Q: How does a small protein grip a surface that mixes strand backbone, which needs hydrogen-bond partners, with greasy and charged side chains? Here the target is a nucleoside hydrolase from Paenibacillus.

Target: MPESKKIRLIINTDAKNEADDQYAIVHALLTPRFNLKGIIAAHFGERRTTASMQESYDEIINLLDLMNMNDEVPVFKGTERSIPNENTPTMSEGAELIIREAMLDDRQPLYVIFLGAITDLASAYLACPEIAGRFTAVWIGGGPWPNGDFEFNLSNDIAAANVVFRSNIPLWVISRTYFYLVSSITKLVSRMY

Starting minibinder: MKLIRFIFPTKRPLTDEEVEEILRGLQGFLYEIIVEPNPDIEINVNIWTDGNTTFYDFYVQKK

Folding the sequences together gives this model.
């Protein structure tokens, strides 16, 4: 795949929750069109554990170990919990990666995929609003149809969701409820580019 | 101008009633997020396929 036809990709994932996230990571790693700049471990709230981001991190590392790919793609820690309010960022290695890649003068378009809570994007934007318009955010949300529920990914950080929806960041929200596996989102991004 | 796309992948064509129900749901959701009085929101639908999956692609723009 020629470098001029590749896209830059960042995947933010709560990998501990479901096997679908793991398949999305594997597809991204094996897709020649993607220049995968990093995988960000996302929190999934505090209802089941106080260490949800770390659990996601450990799962991503375990997946890369199983694939013998630990040295092929960097893994970054996201924020440990939701932002405290809509005006206060909580910086993380993941938020810093998003800012760094968005602010690069790079001809390869940037897509940032969120498979869980959108906390790290909200924090990156609050800390550096200039990133808006320099990438496309792609978010797996619940669908409203037939009785879709946006709440499971939104409920992990409602304040962050509000920040992102009110920002100027281009946003694709993809419904999970229409028989579409999360593992296919990276295929979708590749085809729409 | 903000561009939001709500993308609904399906295994079958949706009826007009199903599309309208999604549209009404999106309109209600967007009013909750967009708190400005009397927002001028335009929603357009583009339908496309990758061979196995049909995508109902709702483009949302504020003018």
């Amino acid at each position: 795949m020629p470098e001029s036809k590749k896209i830059r990709l960042i995947i933010n994932t709560d990998a501990k929750n479901e096997a679908d996230d793991q398949y999305a990571i594997v597809h991204a790693l094996l897709t020649p069109r993607f220049n995968l700049k990093g995988i960000i471990a996302a929190h999934f709230g505090e209802r089941r554990t106080t260490a949800s981001m770390q659990e996601s991190y450990d799962e991503i590392i375990n997946l890369l170990d199983l694939m013998n790919m630990n040295d092929e793609v960097p893994v970054f820690k996201g924020t440990e919990r939701s932002i405290p309010n809509e005006n206060t960022p909580t910086m993380s290695e993941g938020a810093e990666l998003i800012i760094r890649e968005a602010m690069l003068d790079d001809r390869q378009p940037l897509y940032v995929i969120f498979l869980g809570a959108i906390t790290d994007l909200a924090s990156a934007y609050l800390a550096c609003p200039e990133i808006a318009g320099r990438f496309t955010a792609v978010w797996i949300g619940g669908g409203p149809w037939p009785n879709g529920d946006f709440e499971f990914n939104l409920s992990n950080d409602i304040a962050a969701a509000n920040v992102v929806f009110r920002s100027n960041i281009p946003l694709w929200v993809i419904s999970r409820t229409y028989f579409y596996l999360v593992s296919s989102i990276t295929k979708l991004v590749s085809r729409m580019y | 101008m903000k561009l939001i796309r709500f993308i609904f992948p399906t295994k079958r064509p949706l009826t007009d009633e199903e599309v309208e129900e999604i549209l009404r749901g999106l309109q209600g959701f967007l009013y909750e997020i967009i708190v400005e009085p009397n927002p001028d929101i335009e929603i357009n639908v583009n339908i496309w396929t990758d061979g196995n999956t049909t995508f109902y692609d709702f483009y949302v723009q504020k003018k």

A: The starting model pairs the binder's first strand with target Leu171, Val173 and Ser175, and lays its helix against Trp145 and Phe165. Residues numbered up to 63 are the binder's, and higher ones the target's. Every structure and outcome here is computed, with no binding measured.

Q: What do R5E, E21Q and I22L do?

A: Predicted affinity falls sharply, and no reliable pose remains. Arg5 pairs its backbone with target Leu171 and Val173 and rests on Trp172, while helix residues Glu21 and Ile22 touch Trp145. Glutamate may cover an indole less well than arginine, but the substitutions cannot be separated.

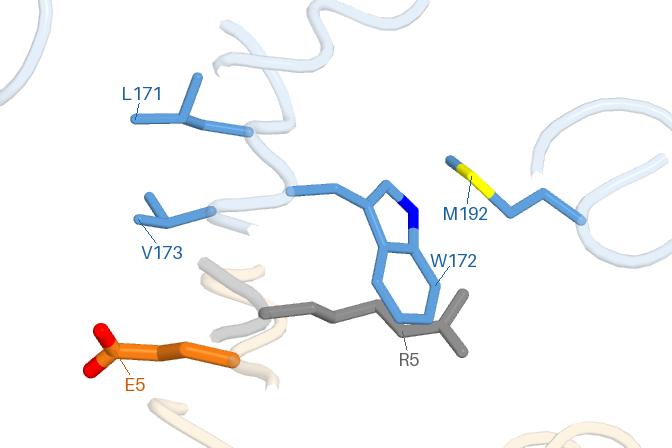
R5E beside target Leu171, Trp172, Val173 and Met192, with the old side chain gray, the new orange and the target's residues blue. In every panel, a dashed line is a polar contact in that particular model; the discussion ignores those that don't recur across predictions.

Q: And K11W, D50Y and T53F?

A: The score is about level. In the loop, Trp11 hydrogen-bonds to the target's Tyr178 backbone and joins Phe53 against Phe179. Tyr50 leans on Arg191, as aspartate does. The added aromatic contact brings no clear gain, so the starting design remains the running best.

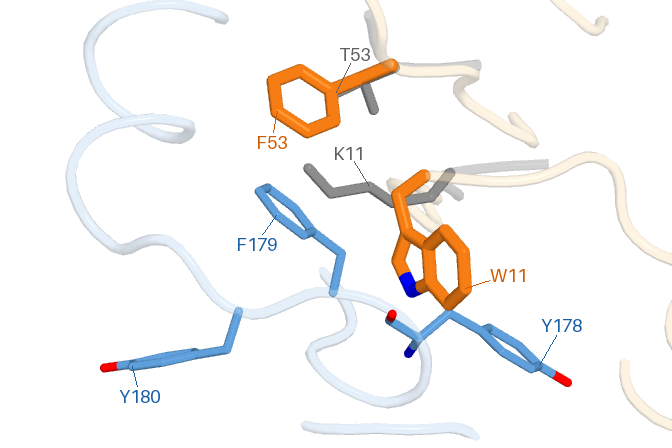
K11W and T53F near target Tyr178, Phe179 and Tyr180.

Q: What about R5N, I33V and F55Y?

A: They are strongly disfavored by the calculation, which cannot place the binder confidently. The shorter side chains may cover target Trp172 and Phe165 less well, and tyrosine adds a hydroxyl where Phe55 meets the greasy Leu188.

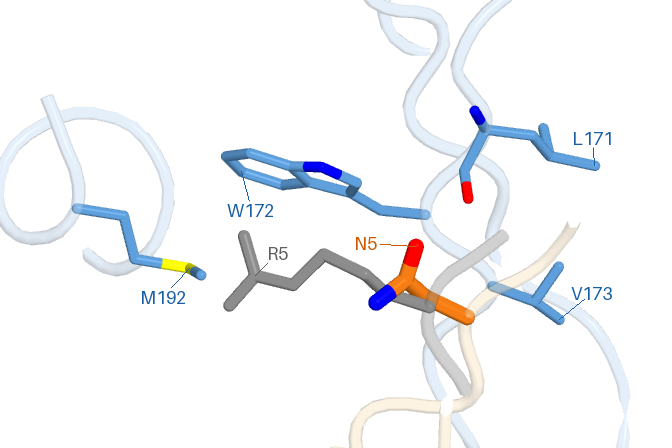
R5N laid onto the earlier pose, near target Leu171, Trp172, Val173 and Met192.

Q: How do K2R and F29Y fare?

A: Predicted affinity barely moves, and neither is kept. Lys2 hydrogen-bonds to the backbone of target Val164, Ser167 and Ile169, whereas arginine finds no lasting partner. On the helix, Tyr29 keeps Phe165 and trades Phe150 for Phe152 and Leu154, perhaps compensating.

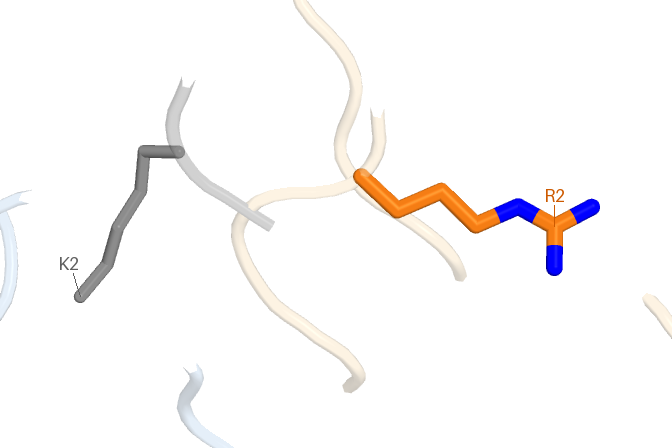
K2R with the old binder laid onto the new pose, and no target residue close enough to draw.

Q: What follows from I7L and F55Q?

A: They are expected to hurt badly, leaving no dependable pose. Ile7, in the paired strand, nestles against target Trp172, Ile174 and Met192. Leucine lacks its strand-favoring beta branch, and glutamine puts a polar group by Leu188. Either could be responsible.

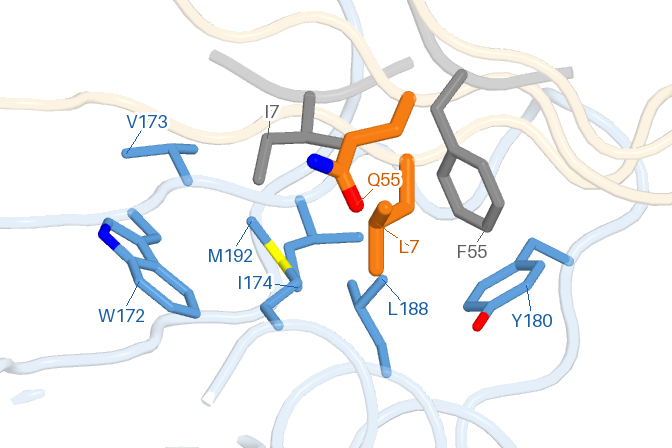
I7L and F55Q laid onto the earlier pose, around target Trp172, Ile174, Leu188 and Met192.

Q: And F6L with I33T?

A: This pair is far superior by the score and becomes the running best. Leu6 keeps target Val173 but gives up Phe150 and Phe165. Thr33 keeps the backbone hydrogen bond to Arg166 while releasing Phe165, which now meets binder Ile34 and accepts a backbone hydrogen bond from Lys2. Smaller side chains may let the helix settle better, though this step credits neither alone.

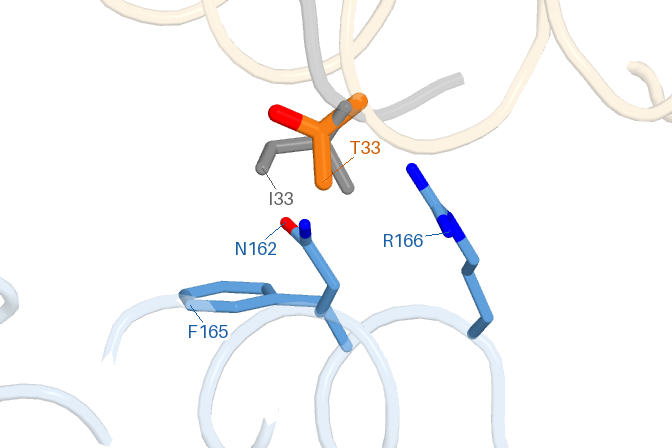
I33T beside target Asn162, Phe165 and Arg166.

Q: What do L30V and F55W do?

A: They are expected to reduce affinity greatly, and the pose becomes uncertain. Leu30 reaches from the helix to target Phe165, and Phe55 from the third strand to Met192. Valine may fall short, or tryptophan may crowd its site.

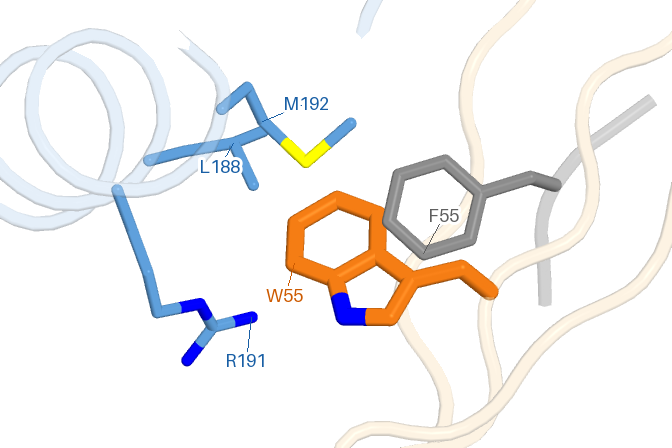
F55W laid onto the earlier pose, near target Leu188, Arg191 and Met192.

Q: What about F8L, I22M and L30P?

A: The variant is far inferior by the score, with no convincing pose. Phe8 and Ile22 share target Phe150, and also touch Ser175 and Trp145 respectively. Besides altering that cluster, the step puts proline in the helix by Phe165, probably disrupting its backbone hydrogen bonds.

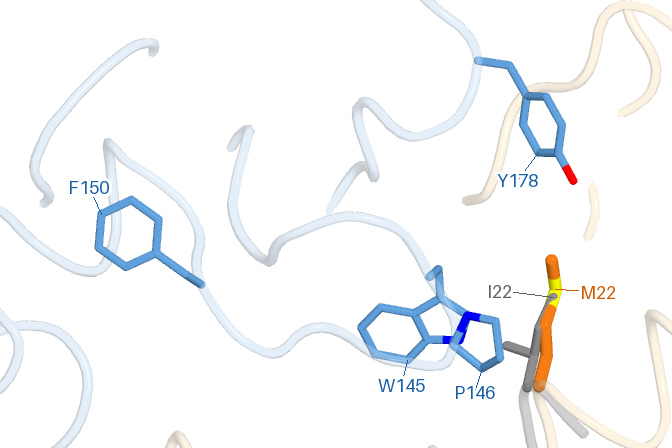
I22M near target Trp145, Pro146, Phe150 and Tyr178.

Q: And T10I, K11R and D50T?

A: Predicted affinity drops steeply, and no pose is trustworthy. The two loop residues have no steady partners to lose, but Asp50 in the second strand forms a salt bridge with target Arg191. Losing that charge may contribute, although the earlier Tyr50 variant tolerates its absence.

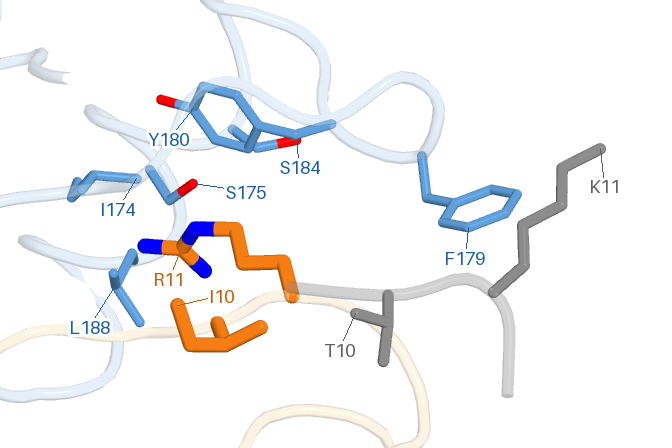
K11R and T10I laid onto the earlier pose, near target Ile174, Ser175, Phe179 and Tyr180.

Q: How do K11I and T33W fare?

A: The calculation heavily disfavors them and settles on no pose. Lys11 has no lasting contact here, so suspicion falls on position 33, where a bulky indole could push the helix off target Phe165 and Arg166.

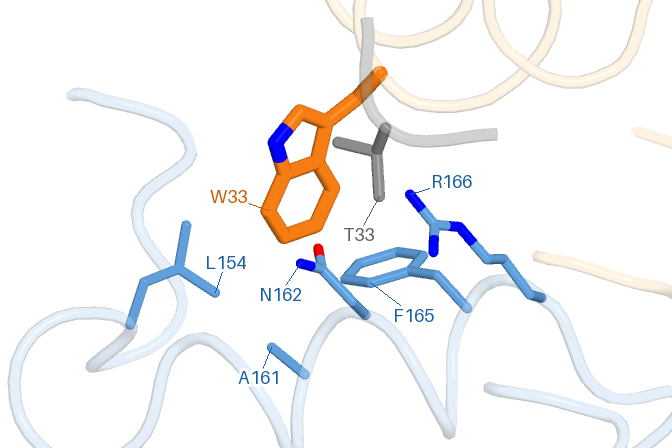
T33W among target Leu154, Ala161, Asn162, Phe165 and Arg166.

Q: What follows from L6F, N46D and K62E?

A: They are expected to enhance affinity, and all enter the running best. The restored Phe6 adds target Phe165 to its Val173 contact, plausibly a better fit between rings. Asp46 and Glu62 have no steady target contact, so contacts cannot explain any part they play. The reversal suggests that Thr33 drives the earlier gain.

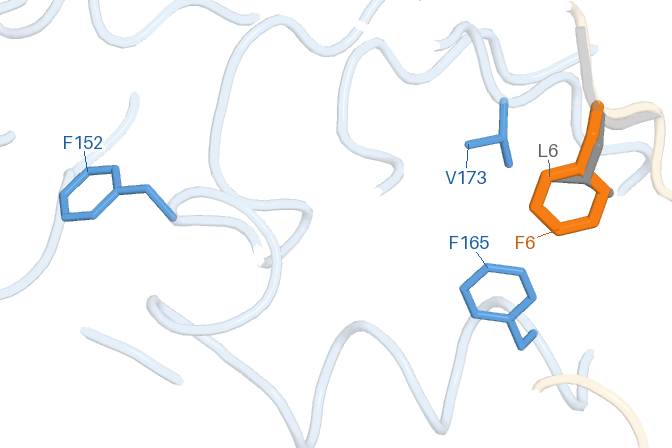
L6F beside target Phe152, Phe165 and Val173.

Q: And E32R, P37E and T49R?

A: The calculation shows no real preference, so they are dropped. Glu37, in a loop, lies against target Arg166, which proline only grazes, while neither new arginine engages the target. Trp145 exchanges binder Ile22 for Phe6, Leu26 and Phe29 without evident benefit.

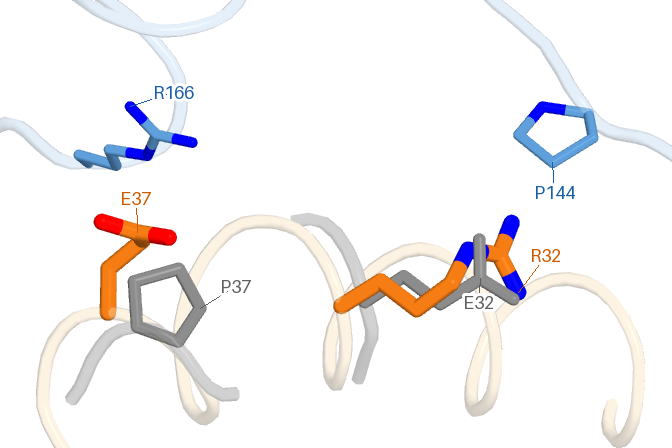
P37E and E32R with target Pro144 and Arg166.

Q: What about K11E, P37E and T49R?

A: Predicted affinity holds about steady, and the running best stands. Glu11 rests on target Tyr178 as lysine does, suggesting that charge matters little there. Glu37 again meets Arg166, and Arg49 finds no partner.

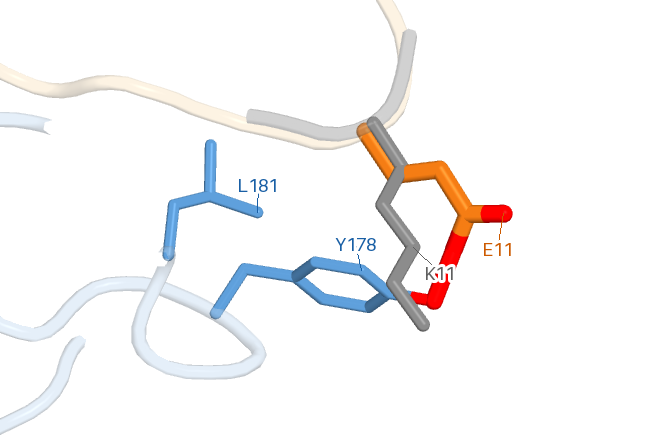
K11E near target Tyr178 and Leu181.

Q: What do K2R, N38D and D40N do?

A: They are expected to hurt considerably. Arginine loses lysine's hydrogen bonds to the backbone of target Val164, Phe165, Ser167 and Ile169, a pocket that may suit a compact ammonium group. Binder Leu30 and Phe55 also lose Phe165 and Met192 respectively. The loop substitutions make no steady contact. K2R is tolerated earlier alongside F29Y, so its cost may depend on context.

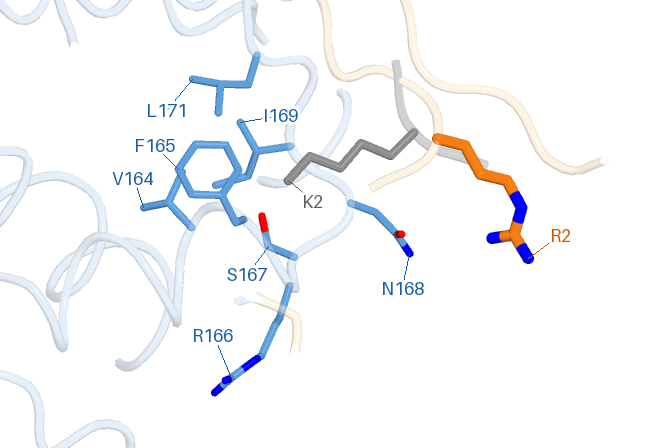
K2R beside the target stretch from Val164 to Ile169, and Leu171.

Q: And K2Q, V35P and N38D?

A: The result is much inferior by the score. Neutral glutamine loses the same hydrogen bonds, the pose shifts, and binder Ile4, Phe6 and Leu30 all leave target Phe165. Pro35, which only brushes Tyr180, may also distort the helix. Asp38 has no partner.

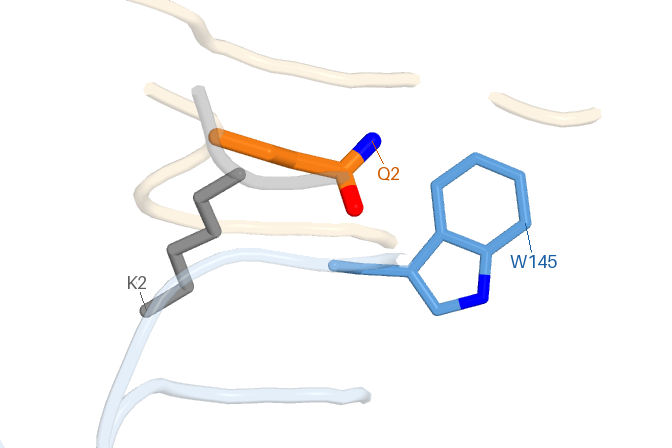
K2Q with the old binder laid onto the new pose, near target Trp145.

Q: How do I7E, D50N and F55A fare?

A: Predicted affinity falls a long way. Glu7 preserves the strand pairing but loses target Leu188 and puts a charge beside Trp172 and Ile174. Asn50 forfeits the Arg191 salt bridge, and Ala55 reaches neither Leu188 nor Met192. Backbone pairing alone seems insufficient.

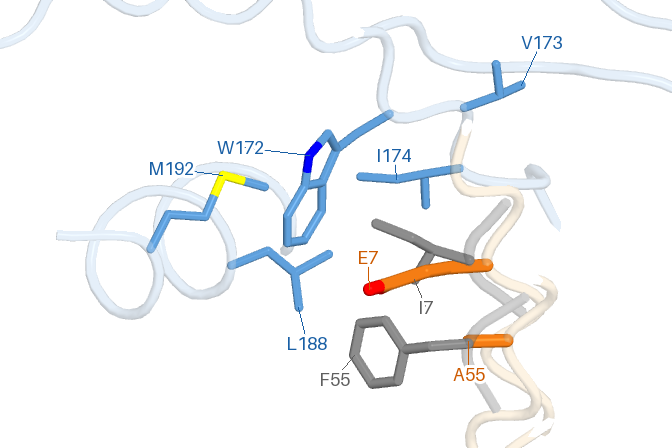
I7E and F55A near target Trp172, Val173, Ile174, Leu188 and Met192.

Q: Which design is best overall?

A: The one carrying I33T, N46D and K62E, with Phe6 restored. It is far superior to the start by the score, and its interface is confidently predicted.

Its sequence: MKLIRFIFPTKRPLTDEEVEEILRGLQGFLYETIVEPNPDIEINVDIWTDGNTTFYDFYVQEK

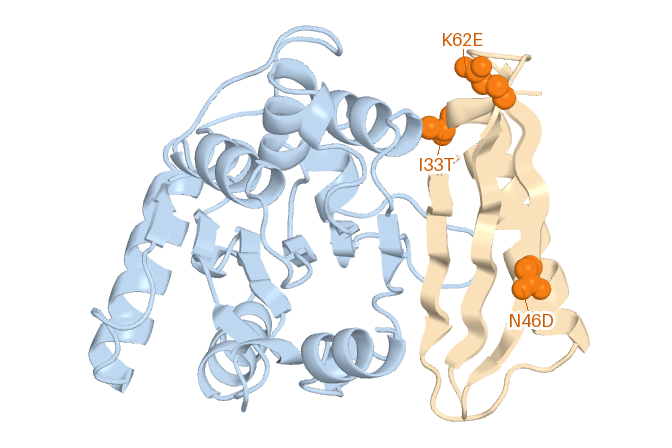
The final complex, with the target pale blue, the binder pale orange and side chains that differ from the start as orange spheres.

Q: What does this target want from a binder?

A: The predictions favor a strand whose residues 3, 5 and 7 pair with target Leu171, Val173 and Ser175, with Arg5 over Trp172 and Lys2 in the backbone pocket around Ser167. They favor hydrophobic Ile4, Phe6, Phe29, Leu30 and Ile34 around target Phe165, with a small threonine at 33. Across the sheet, they favor Ile7 and Phe55 against Leu188, and Asp50 facing Arg191.

Most evidence comes from combined substitutions, but it argues against helix prolines, great bulk at 33, and replacing Arg5, Ile7 or Phe55. Extra aromatics near target Phe179 and an acid near Arg166 bring no clear predicted benefit.